Client: The target is a Streptomyces 4'-phosphopantetheinyl transferase domain-containing protein.

Target sequence: MSVARISRLLDSSSGRLLADHFTNREREELDRVSNGRLETLSGRIAAKEAVIKVLAPEGEIIRWAEVEILGPAGRAPRAHLSGRAAQLASERHLHAIEISISHEGPWAVAIAAGATGAPGTDRDRHNGGEA

Starting nanobody, numbered sequentially: QVQLVESGGGLVQSGDSLRLSCTASGRNSHFDGAGWYRQAPGKRRELVADIGPAGNLVYADSVKGRFTISRDNTKDTVYLQMNSLKPEDTAVYYCNADNTALGKEYWGKGTQVTVSS

Folding the sequences together gives this model.
Amino acid sequence: MSVARISRLLDSSSGRLLADHFTNREREELDRVSNGRLETLSGRIAAKEAVIKVLAPEGEIIRWAEVEILGPAGRAPRAHLSGRAAQLASERHLHAIEISISHEGPWAVAIAAGATGAPGTDRDRHNGGEA
Amino acid sequence: QVQLVESGGGLVQSGDSLRLSCTASGRNSHFDGAGWYRQAPGKRRELVADIGPAGNLVYADSVKGRFTISRDNTKDTVYLQMNSLKPEDTAVYYCNADNTALGKEYWGKGTQVTVSS
Repeated sequence: MSVARISRLLDSSSGRLLADHFTNREREELDRVSNGRLETLSGRIAAKEAVIKVLAPEGEIIRWAEVEILGPAGRAPRAHLSGRAAQLASERHLHAIEISISHEGPWAVAIAAGATGAPGTDRDRHNGGEA
Repeated sequence: QVQLVESGGGLVQSGDSLRLSCTASGRNSHFDGAGWYRQAPGKRRELVADIGPAGNLVYADSVKGRFTISRDNTKDTVYLQMNSLKPEDTAVYYCNADNTALGKEYWGKGTQVTVSS
């Protein structure tokens, strides 16, 4: 995601971008950002897009507000799904979605990966692994 | 090496419709997000419409309900359908697109839309 493109979206909407496409919790986190708020916002949008690609790889449109991205300072960002996004995750048996956000110059990039399978399956308990 | 080429501009009368197209061409011509901007004489360039990589849409208030952005997922083409045109819509219309994987942002050279009263 180009940070410049996101800046232009913000300028054109006078705050409606956030009101229409972000949850209250997301807006509250963004309000606490003292430095790099535009970069943080751009990273969150990139993360939403990456998660949507995991949920709907064939192009079903999912609203950004249904993919809530939260990440207090010093912690990895996490996705919280609602509405149709949550339904798709259930249908695909996705119980975890991991997110990584990075910035390089005028760009924000995110990667998302989903894990499938029954919740609580622990096939790795068998070997403690300690030598 | 990627060029965005706008087409479909022209002179029309108030109330008419016009469809703009923007096609990316060249090596590595894929794009993930795109938008339309316009600039009238003596004014700053402003957003008209944006379509995100997953299809999320943003419109300027002045065109909401009259203009529709869309893209053909099988082509590197984005469209702007402009209905109920007004003299205030007179501007040069520019296409913009991102290729995030390559770290590239592209702008077209623009196409003139003139709406007579």

Consultant: Every structure and binding outcome here is computed rather than measured.

Client: Would I regret ordering G33L?

Consultant: Probably; predicted binding gets much worse. Gly33 in CDR1 only grazes target Arg5, and leucine leaves no reliable binding pose. There may be little room for a side chain.

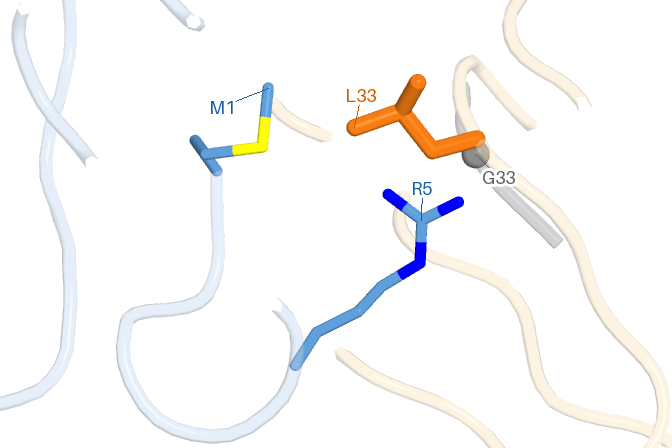
G33L near target Met1 and Arg5, with old side chains gray, new ones orange and target residues blue. Throughout, dashed lines are the polar contacts of just the one model drawn; the text counts only contacts that most of the models share.

Client: What does G33H+E105R do to affinity?

Consultant: It sharply reduces predicted affinity, and no convincing pose emerges. Besides enlarging position 33, it reverses the charge of CDR3's Glu105, which forms a salt bridge with target Arg8. Either could hurt.

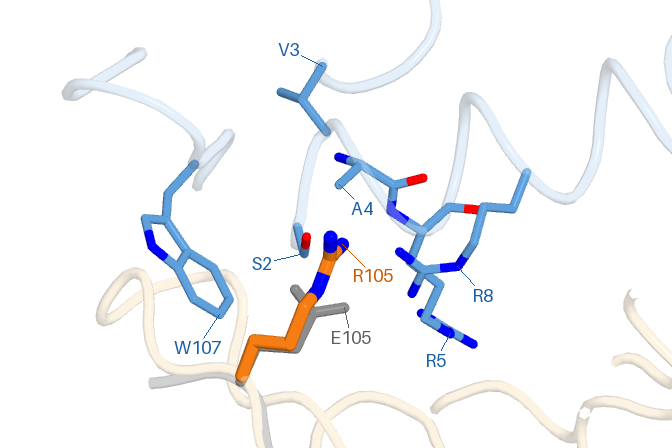
E105R, overlaid on the earlier design's pose, near target Arg5, Arg8 and Trp107.

Client: Does G33I+G55S do anything to binding?

Consultant: Yes, it greatly weakens predicted binding. Gly55 in CDR2 merely brushes target Ile61. With the variant's placement uncertain, crowding at 33 is only a guess.

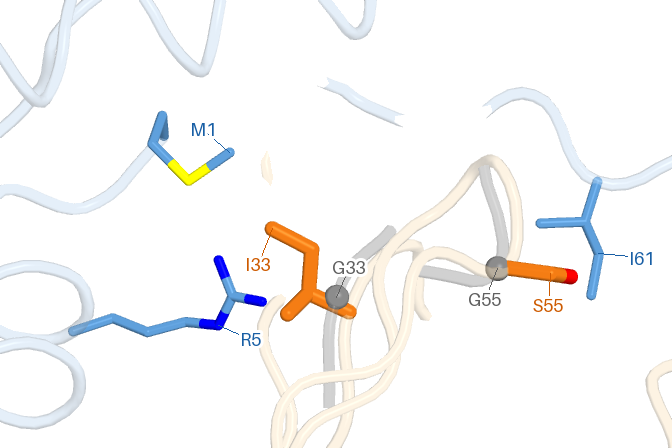
G33I+G55S near target Met1, Arg5 and Ile61.

Client: T100Y+K104Y: keep or toss?

Consultant: Toss; predicted binding worsens. In CDR3, Thr100 hydrogen-bonds to the target's Met1 backbone and rests against its Trp107, which Lys104 hardly reaches. Two tyrosines may be too bulky, though no dependable pose shows this.

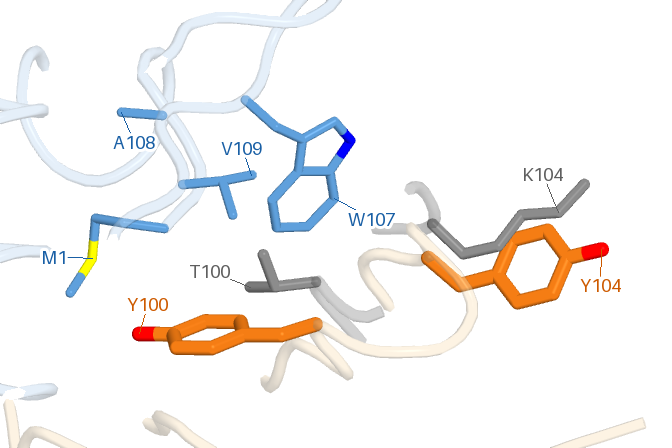
T100Y+K104Y near target Met1, Trp107 and Val109.

Client: What's the verdict on G33I+P53K?

Consultant: Unfavorable, with far weaker predicted binding and no clear pose. Pro53 in CDR2 lies against target Met1 and Glu49. Lysine might pair with that glutamate, but the step also fills position 33 again.

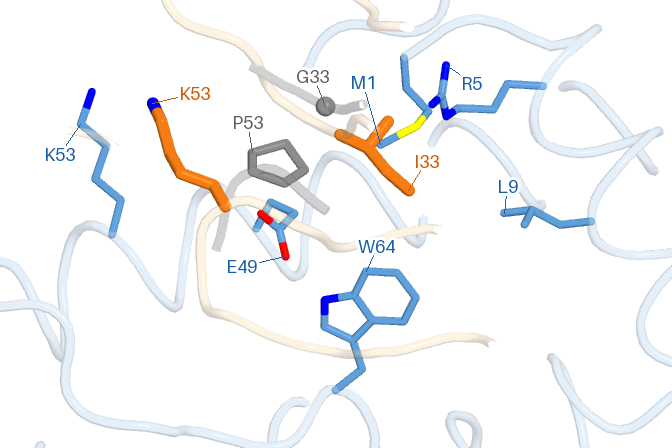
G33I+P53K near target Met1, Arg5 and Glu49.

Client: Does G33E+E105D enhance affinity over the parent sequence?

Consultant: No, predicted affinity is greatly diminished. Acids might seem suited to target Arg5 and Arg8, yet no trustworthy pose forms. Size at 33 may outweigh charge, or Asp105 may contribute.

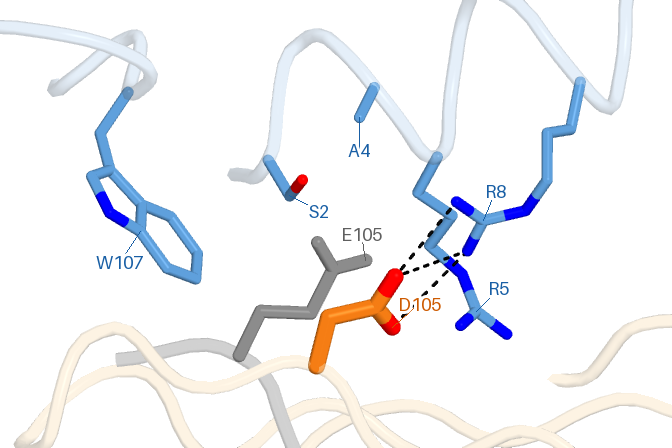
E105D near target Arg5, Arg8 and Trp107.

Client: Is G52F+G103E something I'd regret ordering?

Consultant: No, predicted binding improves greatly, making this the parent sequence. Gly52 in CDR2 only skims target Arg5 and Glu49, whereas phenylalanine nestles among the target's Met1, Arg5, Ile6, Leu9, Ile45 and Trp64, apparently filling a largely hydrophobic pocket. Glu103 in CDR3 leans on target Trp107, which glycine scarcely touches, despite the like charge of target Glu104 nearby. This step cannot apportion the credit.

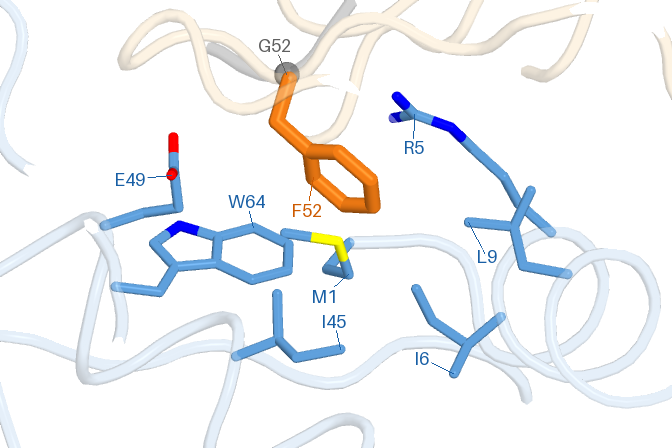
G52F among target Met1, Arg5, Ile6, Leu9, Ile45 and Trp64.

Client: How does D50Q affect affinity?

Consultant: It reduces predicted affinity. Asp50 in CDR2 forms a salt bridge with target Arg5, while glutamine offers a neutral hydrogen bond. Binder Asn96 also loses its hydrogen bond to target Arg8. The charge seems to matter.

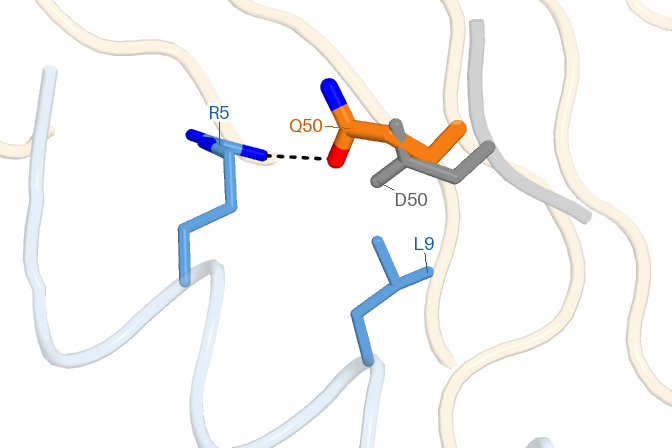
D50Q beside target Arg5 and Leu9.

Client: Does D50V change binding at all?

Consultant: Yes, it weakens predicted binding. Valine keeps contact with target Leu9 but cannot pair with Arg5, and the binder's Asn96 bond again disappears. Both replacements suggest that packing cannot make up for the missing acid.

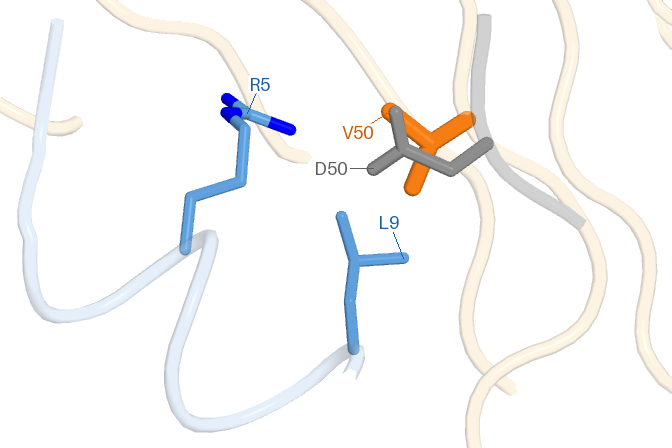
D50V beside target Arg5 and Leu9.

Client: Keep or toss N56M?

Consultant: Keep; predicted binding improves, so it joins the parent sequence. Asn56 in CDR2 hydrogen-bonds to the target's Ile62 backbone and touches its Trp64. Methionine gives up that bond but lies against both His21 and Trp64. Flexible, nonpolar contact with these rings plausibly outweighs that loss and a lost backbone bond from binder Leu57 to target His21.

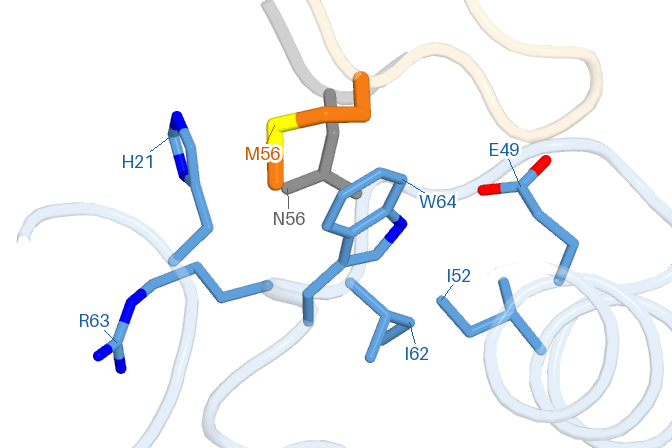
N56M near target His21, Ile62 and Trp64.

Client: And the verdict on N96H+D98S?

Consultant: Unfavorable, with weaker predicted binding. In CDR3, histidine preserves Asn96's hydrogen bond to target Arg8, but serine loses Asp98's salt bridge to target Arg5 and its bond to the Ser2 backbone. The lost acid is my suspect, though the binder's own Trp107 also leaves target Arg8.

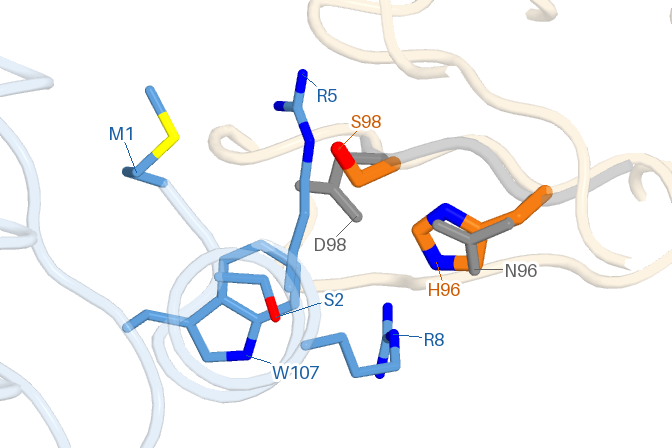
N96H+D98S near target Ser2, Arg5, Arg8 and Trp107.

Client: Does G55T+E105D show enhanced affinity?

Consultant: No, predicted affinity falls steeply. Asp105 retains glutamate's salt bridge to target Arg8 and contact with target Trp107, while Thr55 makes no lasting contact. The contacts don't explain the drop; perhaps CDR2 needs glycine's flexibility.

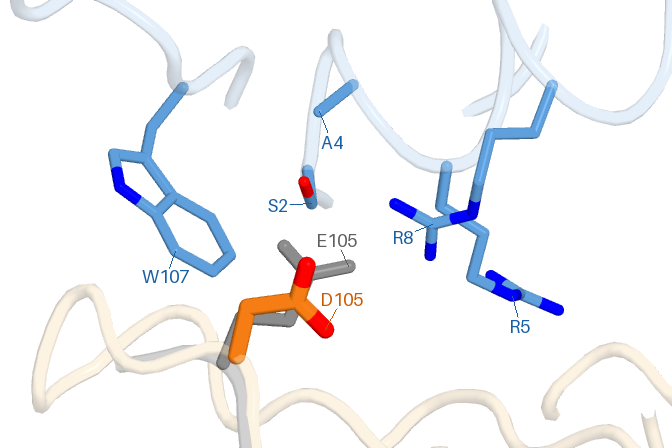
E105D beside target Arg8 and Trp107.

Client: Would I regret G33D+M56F?

Consultant: Probably; predicted binding is far worse. Phe56 meets target His21 and Trp64, as methionine does. Asp33 presses on target Arg5, which loses its contacts with the binder's Ile51 backbone and Phe52. Crowding at 33 would fit the earlier steps, but Phe56 may share the blame.

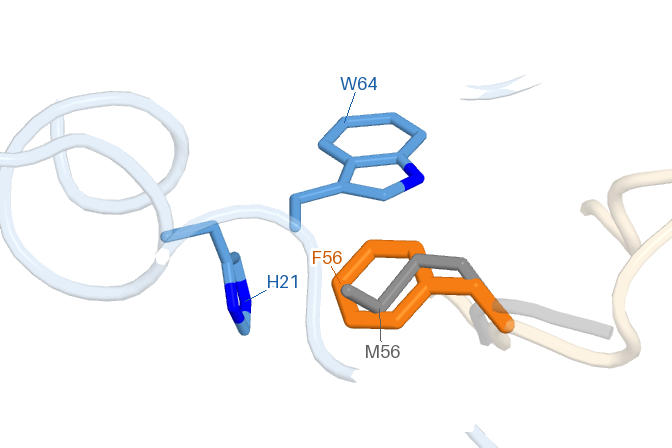
M56F beside target His21 and Trp64.

Client: What happens to affinity with F52R?

Consultant: Predicted affinity drops sharply. Arginine gains a salt bridge to target Glu49 but puts positive charge beside target Arg5 and abandons Met1, Ile6, Leu9 and Ile45. Hydrogen bonds from binder Ile51, Asn96 and Asp98 are lost too. The pocket appears to prefer nonpolar bulk.

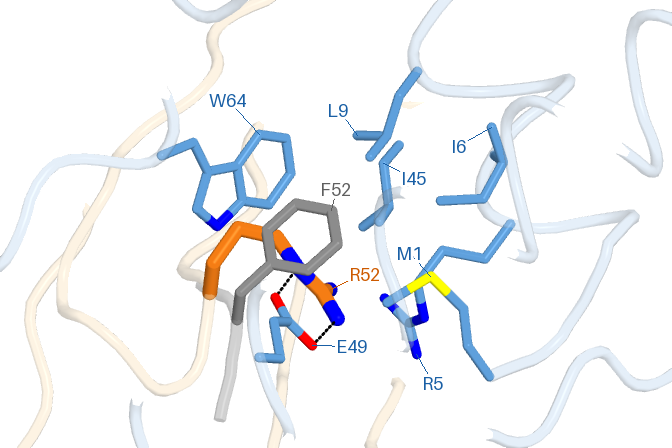
F52R near target Arg5, Ile6, Leu9, Glu49 and Trp64.

Client: Does V58F+K104R do anything to binding?

Consultant: Yes, it strengthens predicted binding and becomes the parent sequence. Val58 in CDR2 hardly reaches target Leu9 and Leu17; phenylalanine covers both, plus His21 and Trp64. Arg104, like lysine, only brushes target Trp107. The ring's broader packing is the likelier cause, though neither substitution appears alone.

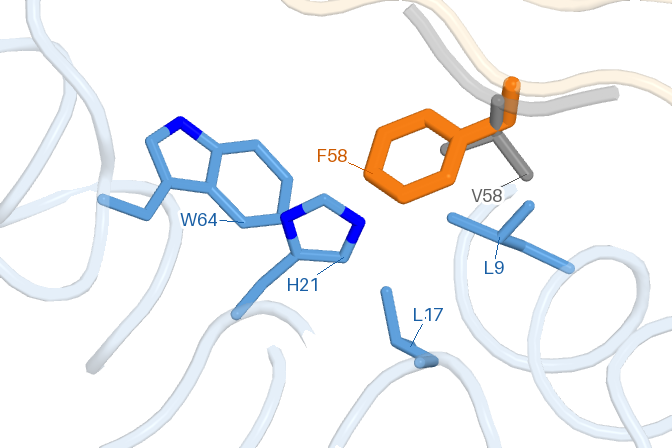
V58F among target Leu9, Leu17, His21 and Trp64.

Client: I51P+P53T: keep or toss?

Consultant: Toss; predicted binding worsens greatly. Proline at 51 loses isoleucine's backbone hydrogen bond to target Arg5. Thr53 touches target Glu49 more than Pro53 does, but binder Phe52 and Ala54 lose their hold on it. The pair may reshape CDR2.

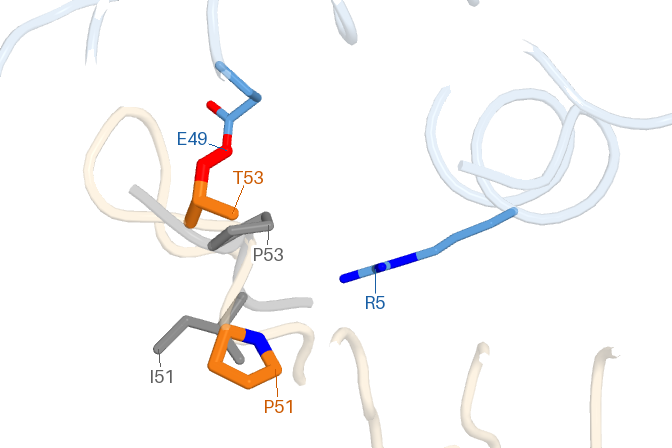
I51P+P53T near target Arg5 and Glu49.

Client: What's the verdict on F52V?

Consultant: Unfavorable, with much weaker predicted binding. Valine keeps target Glu49 and Trp64 but misses Met1, Ile6, Leu9 and Ile45. Being nonpolar seems insufficient without the size to fill the pocket.

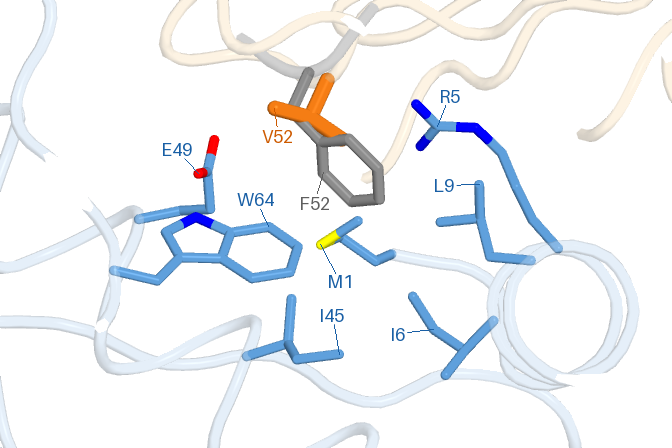
F52V near target Met1, Ile6, Leu9, Ile45, Glu49 and Trp64.

Client: Which design is best overall?

Consultant: The one carrying G52F+N56M+V58F+G103E+K104R, predicted to bind far better than the start, with a confidently modelled interface.

Final sequence: QVQLVESGGGLVQSGDSLRLSCTASGRNSHFDGAGWYRQAPGKRRELVADIFPAGMLFYADSVKGRFTISRDNTKDTVYLQMNSLKPEDTAVYYCNADNTALEREYWGKGTQVTVSS

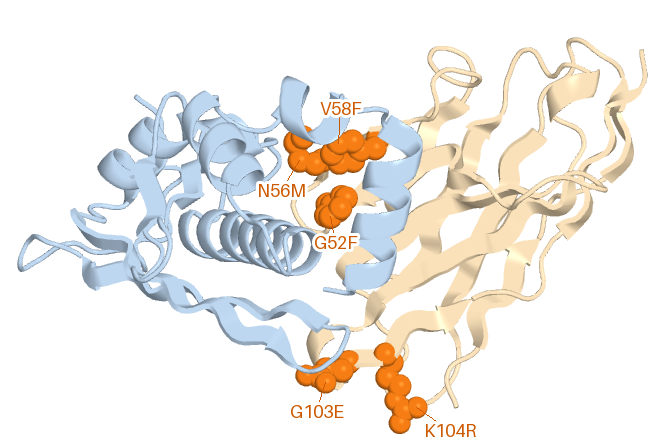
The final complex, with the target pale blue, the binder pale orange and side chains that differ from the start as orange spheres.

Client: What does this target want from a binder?

Consultant: The predictions favor large nonpolar side chains in CDR2: phenylalanine at 52 for the pocket around target Ile6, Leu9 and Ile45, methionine at 56 against target His21 and Trp64, and probably phenylalanine at 58 reaching target Leu17.

They also favor acids facing the target's arginines: Asp50 and Asp98 for Arg5, and Glu105 for Arg8. Binder Tyr37 and Asn96 hydrogen-bond to that Arg8 too, binder Asp61 pairs with target Arg16, and CDR3 rests on target Trp107.

The predictions argue against any side chain tried at 33, a small or positive residue at 52, and neutralizing Asp50. Less certainly, since these changes come in pairs, they discourage replacing Gly55 or Asp98, or disturbing the backbone bonds from Ile51 and Ala54.